# Fitting a minibinder to a Helicobacter FkbM domain protein

The surface that the binder covered on its target, a methyltransferase FkbM domain-containing protein from Helicobacter, comprised the exposed edge of a β-strand, the neighbouring helices and the loops around them. The 63-residue binder met it mainly with its first helix, its third strand and several loop residues.

Target sequence: MSLQDGSGKLIASSSQSTIYTLDTIVQRSSFSPNFIKIDTDGFDFKVLRGAVATIKAYAPIIYFEWSYAHLLEQAESPLAIFPLLRELGYLELVIFDNFGTLLCVLPSDDRQNLALLMDYTKDSSQIHYYDVLAIPSQSAFNLQEYLQLYTKQNTQAREWI

Starting binder sequence: MKKFETEKEEKDDLIEWIAKKGPQDEDPDNVQIYDASFDDEKNVLTLRSIGGTIEVYLKKLKN

Folding the sequences together gives this model.
Amino acid sequence: MSLQDGSGKLIASSSQSTIYTLDTIVQRSSFSPNFIKIDTDGFDFKVLRGAVATIKAYAPIIYFEWSYAHLLEQAESPLAIFPLLRELGYLELVIFDNFGTLLCVLPSDDRQNLALLMDYTKDSSQIHYYDVLAIPSQSAFNLQEYLQLYTKQNTQAREWI
Amino acid sequence: MKKFETEKEEKDDLIEWIAKKGPQDEDPDNVQIYDASFDDEKNVLTLRSIGGTIEVYLKKLKN
């Protein structure tokens, strides 16, 4: 992925193109990340792969955009990240649609349903991507409390008879 | 190893280190980040990456 390596402005040397992984930046610091939000238009998987040591050390909650079109532009397989996340201890995913509505909760190894979600965005006129909240297994984050709070704020307006 | 008297000094040093172009990272497939800023009110490190931004929230949120 070097579309920008020589096409930039009149920046003449590699000294202006130094770029880092998240791991390099975090390792250079005493920071203790507890939540990471990634919105990099198809580079999201590259960011995550460059953060493996950080994820192992801090087990942050991770929120990232999951866009079929953007991932294909960057030659990424749309399902490739989930085995890595599961190996790193992220067993549960909360999926939001692109309007911010909580759509479902899935195990990170539920390949069939993850594939169906991606297929849905290929032909939908309104849903083009998802946001994924990945929950680490040893986190203080309480998914059930989160779901209860979300339901209280949203389901009371959608009560069925 | 640098030691800092304040959290702000460490944050400023990190931002300056990125701007001064520290040693090149040799992972060509996963290098993405080229700039940083810090929001002290929210205790968030915002990183500029190819394609967009990354927000790194630290253990304590401050307003």

All structures and effects on binding described here were predicted by computation, and none was measured. Each step made one or more replacements in the best design so far and was compared with that design. Target residues are always identified as such, and all others belong to the binder.

## The strand end and helix beside target F31

The first step, K59I, was predicted to impair binding. K59, just past the third strand, had rested against target S32 and shared a backbone hydrogen bond with it. The variant gave no reliable model of the complex, so the cause remained uncertain, although a β-branched hydrophobic residue may suit this polar loop poorly. Lysine stayed.

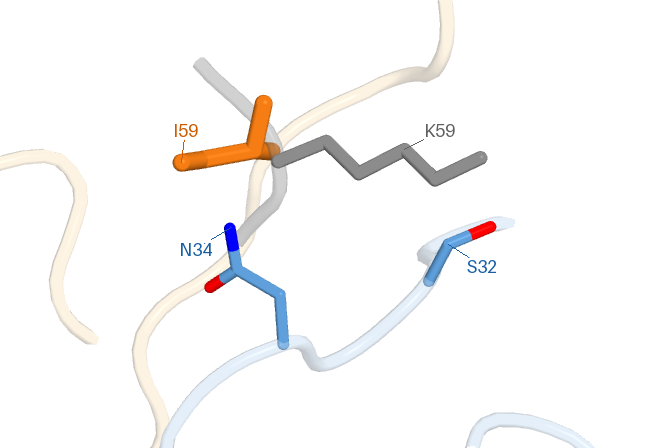
K59I beside target S32 and N34, with the old side chain in gray, the new one in orange and target residues in blue. Here and below, any dashes link polar atoms that lie close in one sampled model; the text follows the consensus of the predictions, so the two can differ.

Next door, L58T left predicted binding about the same. Leucine, in the third strand, had lain against target F31 and P33. Threonine kept the former contact and exchanged the latter for a hydrogen bond to the backbone of target S32, which perhaps also offset some packing lost along the binder's helix. The replacement was not adopted.

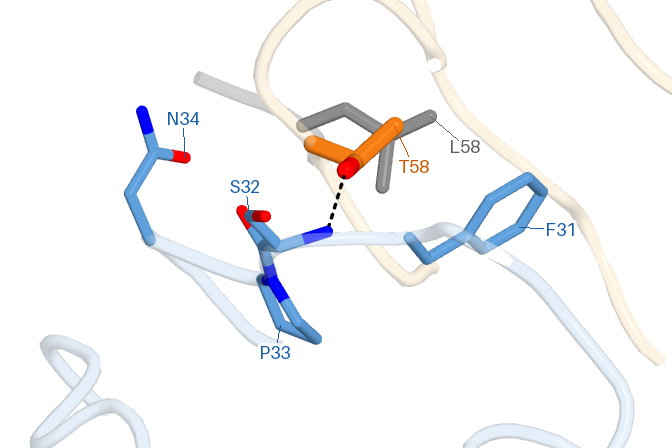
L58T with target F31, S32, P33 and N34.

In the first helix, L14I was predicted to impair binding and was dropped. Leucine had bridged target I25 and F31, whereas the isoleucine variant could not be placed with confidence. The two side chains are equal in size, so branching closer to the backbone may have spoiled the fit.

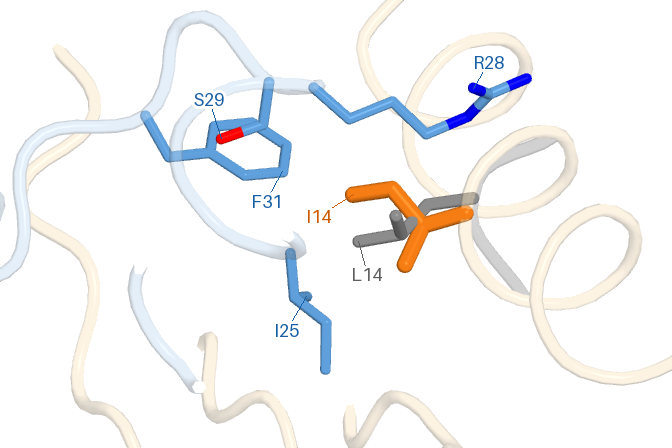
L14I with target I25, R28, S29 and F31.

## The first helix and the loop that follows it

K21G was predicted to improve binding. Lysine had leaned on target S15, while glycine only grazed target Q16, S17, T18 and Y20. Elsewhere, I54 reached target T40 and Q24 left target T18. These contacts offered no clear explanation, but glycine may have let the chain turn more easily after the helix. This variant became the best design so far.

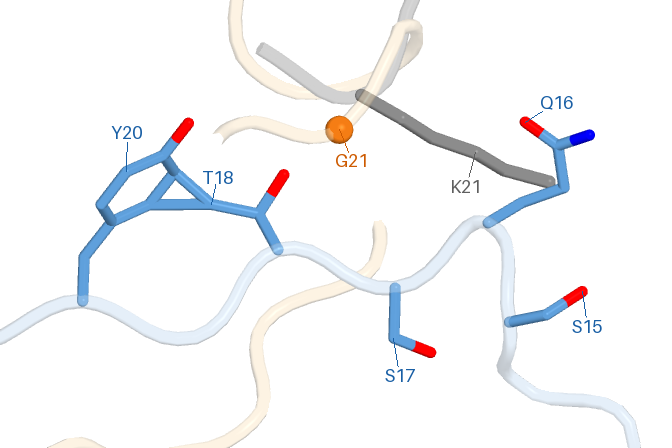
K21G near target S15, Q16, S17, T18 and Y20.

Together, G21T, G22S and I54Y were predicted to impair binding severely, and none was kept. The backbone of G22 had hydrogen-bonded to target Y20, G21 had skimmed the same loop, and I54 had touched target T40 and V47. No dependable complex emerged afterwards. Losing the glycines could have strained the binder's loop, or tyrosine could have crowded the strand, but the step did not separate these possibilities.

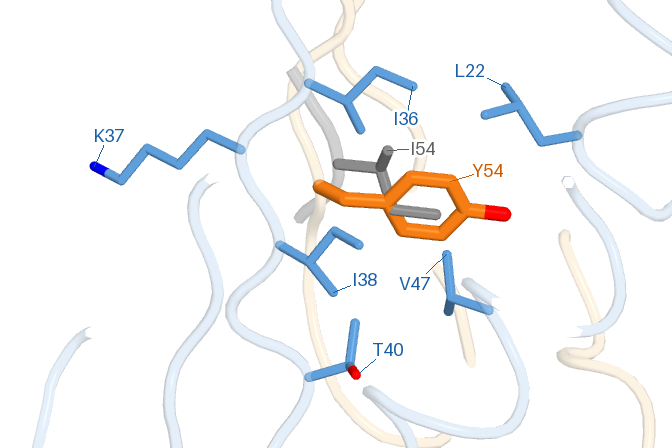
I54Y among target L22, I36, I38, T40 and V47.

L14A, too, was predicted to impair binding greatly. Alanine still touched target F31 but no longer reached target I25, and the binder shifted. I18 moved against target I25 and D25 formed hydrogen bonds with target I19 and T21, while N30 lost contacts with that loop. Taken with L14I, this suggested that both the reach and the shape of leucine mattered, and it was retained.

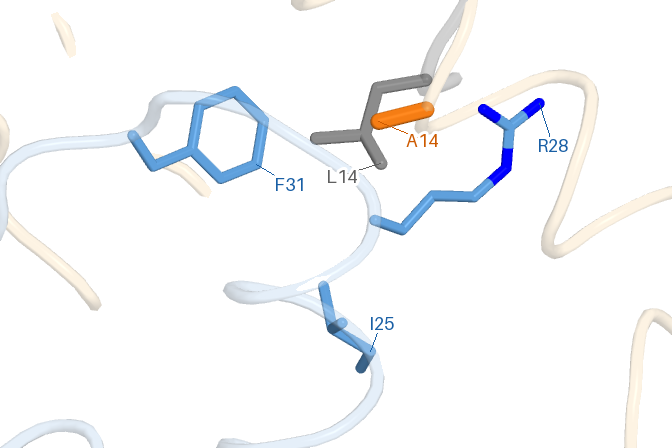
L14A facing target I25, R28 and F31.

The combination of K11M, D29N and G52Q was predicted to impair binding and was set aside. Methionine lay against target F31 as lysine had. Q52 gained packing and a backbone hydrogen bond with target D39, which glycine had scarcely touched. At position 29, a salt bridge with target R49 became a hydrogen bond. The lost charge pairing was a plausible cause, although D29N was never tried alone.

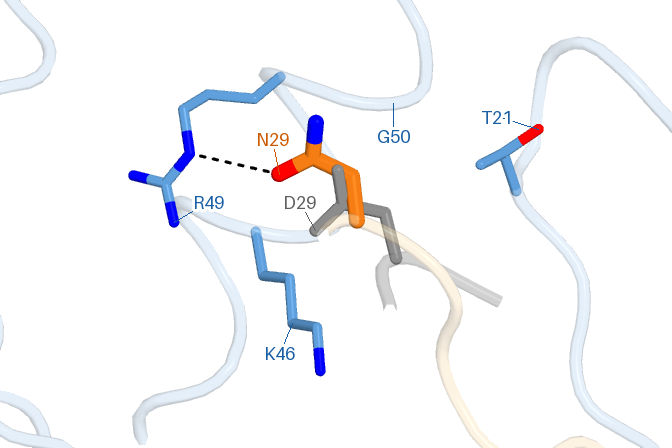
D29N with target T21, K46, R49 and G50.

A charge reversal in the helix, E10K, was also predicted to impair binding. Glutamate had hydrogen-bonded to the backbone and side chain of target S30. Lysine kept the backbone bond and the contact with target F31, but lost the side-chain bond and the packing against the serine. A carboxylate probably made the better partner for that hydroxyl, and E10 remained.

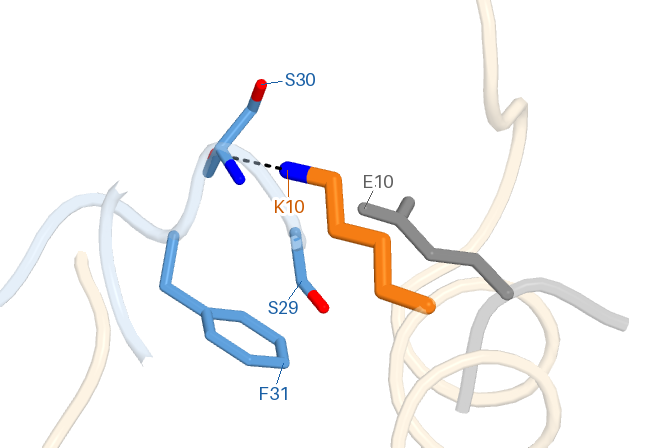
E10K beside target S29, S30 and F31.

## The long loop and the second strand

I33S was predicted to impair binding sharply and was discarded. Isoleucine had paired its backbone with that of target T18, whereas serine merely brushed target L10, S17, T18 and I19. Nearby, D29 lost its packing against target R49, and N30 parted from target I19. Since serine has the same backbone groups, a bulky hydrophobic side chain was probably needed to hold the loop in position.

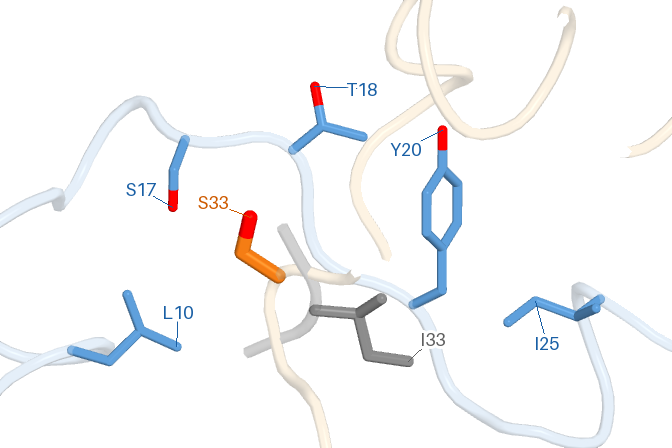
I33S with target L10, S17, T18, Y20 and I25.

In the second strand, R48D was predicted to improve binding and was carried forward. Neither residue made lasting contact with the target. Elsewhere, L14 gained contact with target R28 and the backbone of I18 bonded to target Y20, while N30 lost a hydrogen bond to target T21 and L45 left target F31. The benefit was presumably indirect, perhaps arising from the binder's more negative charge.

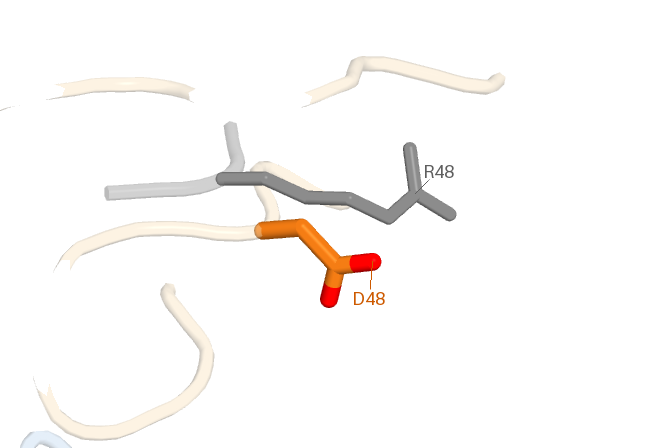
R48D, with no target residue close enough to be drawn.

Shortening a loop side chain with N30A was predicted to improve binding. Alanine kept asparagine's contacts with target I19 and Y20, and Q32 also came to touch target I19, although a hydrogen bond from the backbone at position 30 to target K46 disappeared. A small nonpolar group may have suited these hydrophobic neighbours better than an amide, which is costly to shield from water. A30 joined the best design so far.

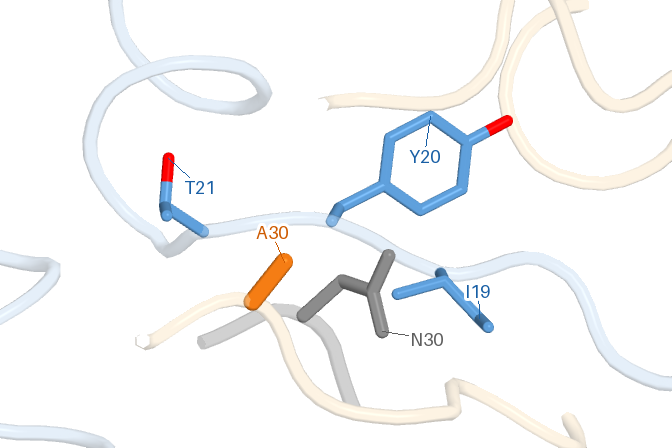
N30A beside target I19, Y20 and T21.

## The hydrophobic patch around target I25 and F31

E7M was predicted to impair binding, so glutamate stayed after this step. Methionine settled against target F31, which glutamate had hardly reached, and E10 packed closer to target S29 and S30. However, L14, Q32 and V56 lost contact with target R28, I19 and L22, respectively. The local gain did not explain the outcome, though the distant losses may have contributed.

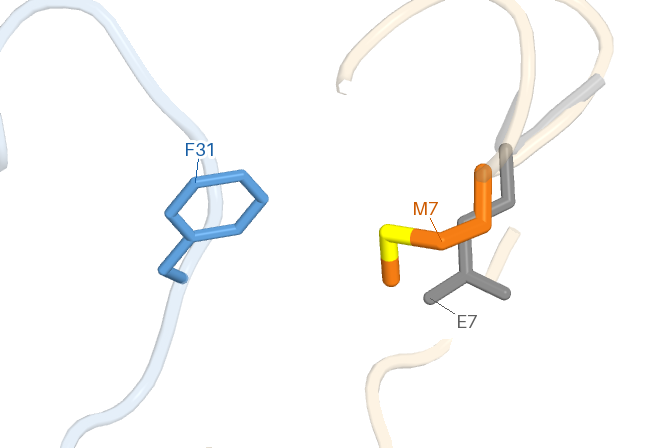
E7M next to target F31.

K11A made little difference to predicted binding and was not adopted at this step. Alanine touched target F31 just as lysine had, suggesting that this contact needed neither a long chain nor a charge. Elsewhere, F38 left target F31, E10 settled against target S30, and I54 took over from V56 against target L22.

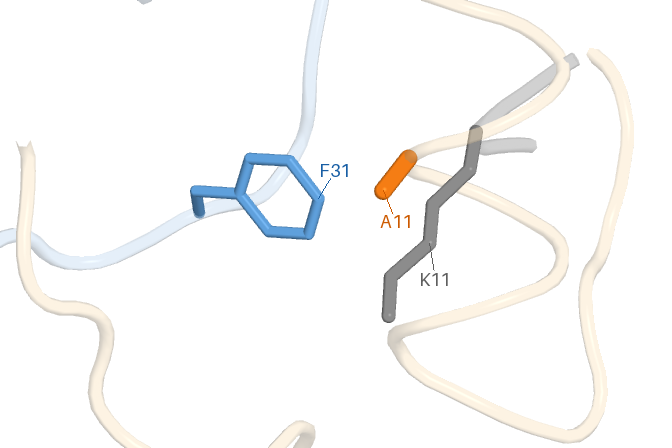
K11A next to target F31.

With I33M, predicted binding was again essentially unchanged, and isoleucine remained. Methionine preserved the hydrogen bonds to target T18 and the contact with target Y20, and it also reached target I25. Set against the serine result, this implied that the position needed hydrophobic bulk but tolerated different shapes.

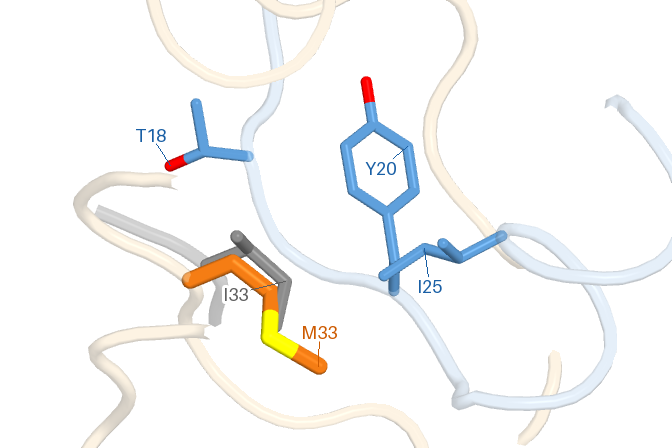
I33M with target T18, Y20 and I25.

Made together, E7M, K11A and L61K were predicted to improve binding, and all three were carried forward. L61 had made no consistent contact, but K61 hydrogen-bonded to target S30 and joined M7 and A11 around target F31, from which F38 withdrew. Because E7M alone had been unfavorable and K11A neutral, L61K was a likely contributor. It was never tried alone, however, and the gain may have depended on the three side chains fitting around the ring together.

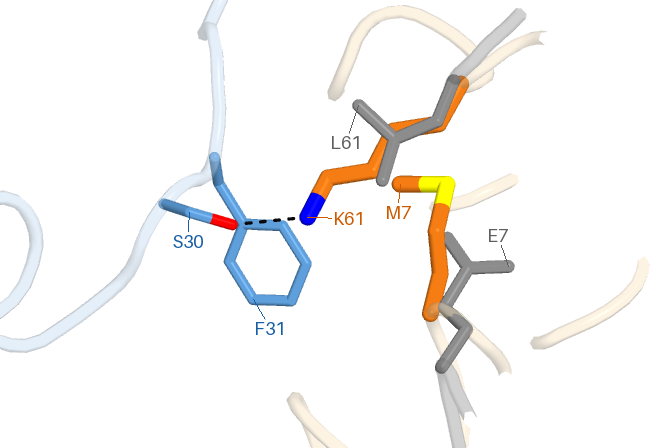
L61K and E7M with target S30 and F31.

## The third strand and the polar rim

I54L had no appreciable effect on predicted binding and was not kept. Leucine rested against target V47 as isoleucine had. The backbone of P28 gained a hydrogen bond to target K46, while L47 lost touch with target I25. Unlike position 14, this site appeared to accept either isomer.

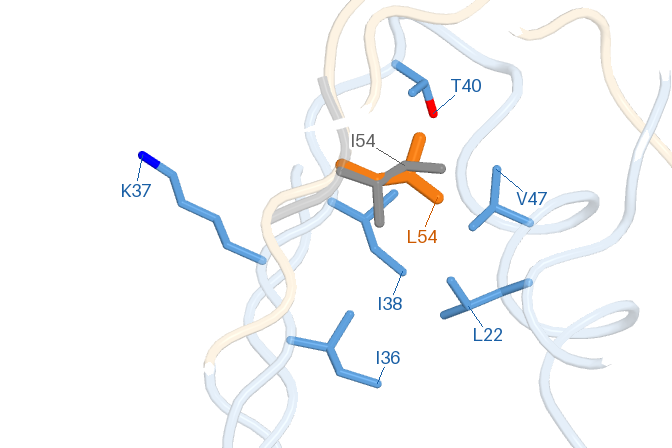
I54L among target L22, I36, I38, T40 and V47.

Predicted binding held about level with D25A, and aspartate stayed. It had lain against target Y20 and hydrogen-bonded to target T24 and the backbone of target T21, whereas alanine made no persistent contact. Those bonds may have gained little over the ones aspartate could form with water.

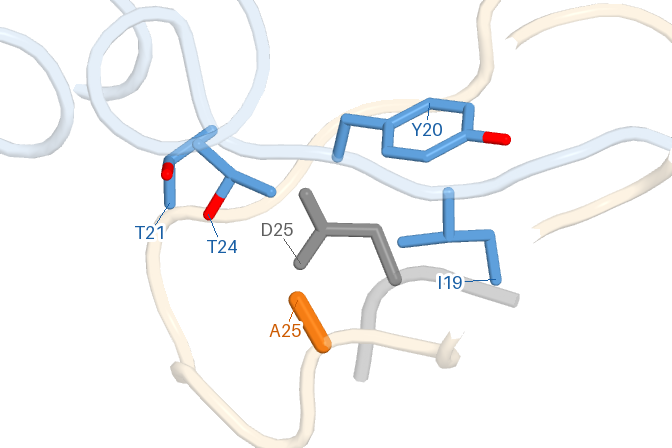
D25A near target I19, Y20, T21 and T24.

K61R was predicted neither to improve nor to impair binding, so lysine was retained. Arginine reproduced the hydrogen bond to target S30 and the contact with target F31, although E10 lost its packing against the serine. Either long side chain ending in a hydrogen-bond donor seemed to serve.

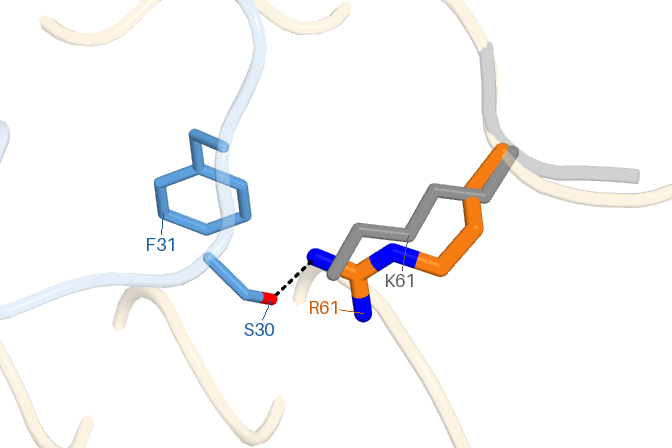
K61R beside target S30 and F31.

## The interface as a whole

The best design overall carried E7M, K11A, K21G, N30A, R48D and L61K. It was predicted to bind far better than the starting design, and its interface was modelled with confidence.

Final binder sequence: MKKFETMKEEADDLIEWIAKGGPQDEDPDAVQIYDASFDDEKNVLTLDSIGGTIEVYLKKKKN

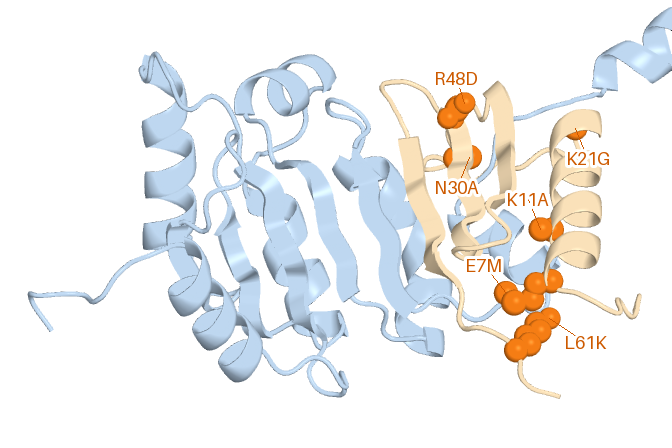
The whole final complex, with the target in pale blue, the binder in pale orange and side chains that differ from the start as orange spheres.

For this target, the predictions favored hydrophobic cover over target I25 and F31. Leucine at binder position 14 bridged the two, while M7, A11, L58 and a lysine or arginine at 61 surrounded the aromatic ring. Acidic residues lined the edge, with E10 bonding to target S30, and D13 and D29 pairing with target R28 and R49. Along the strand edge, T53, E55, Y57 and K59 made backbone hydrogen bonds with the target between its S32 and D39, and isoleucine or leucine at 54 covered target V47.

In the long loop, the predictions favored glycine at 21, alanine at 30 against target I19 and Y20, and isoleucine or methionine at 33. Away from the contact surface, they preferred aspartate to arginine at 48. They argued against a shortened or β-branched residue at 14, a small polar one at 33, lysine at 10 and isoleucine at 59. On the weaker evidence of combined replacements, they also cautioned against removing the charge at 29, replacing the glycines at 21 and 22, or placing a large aromatic side chain at 54.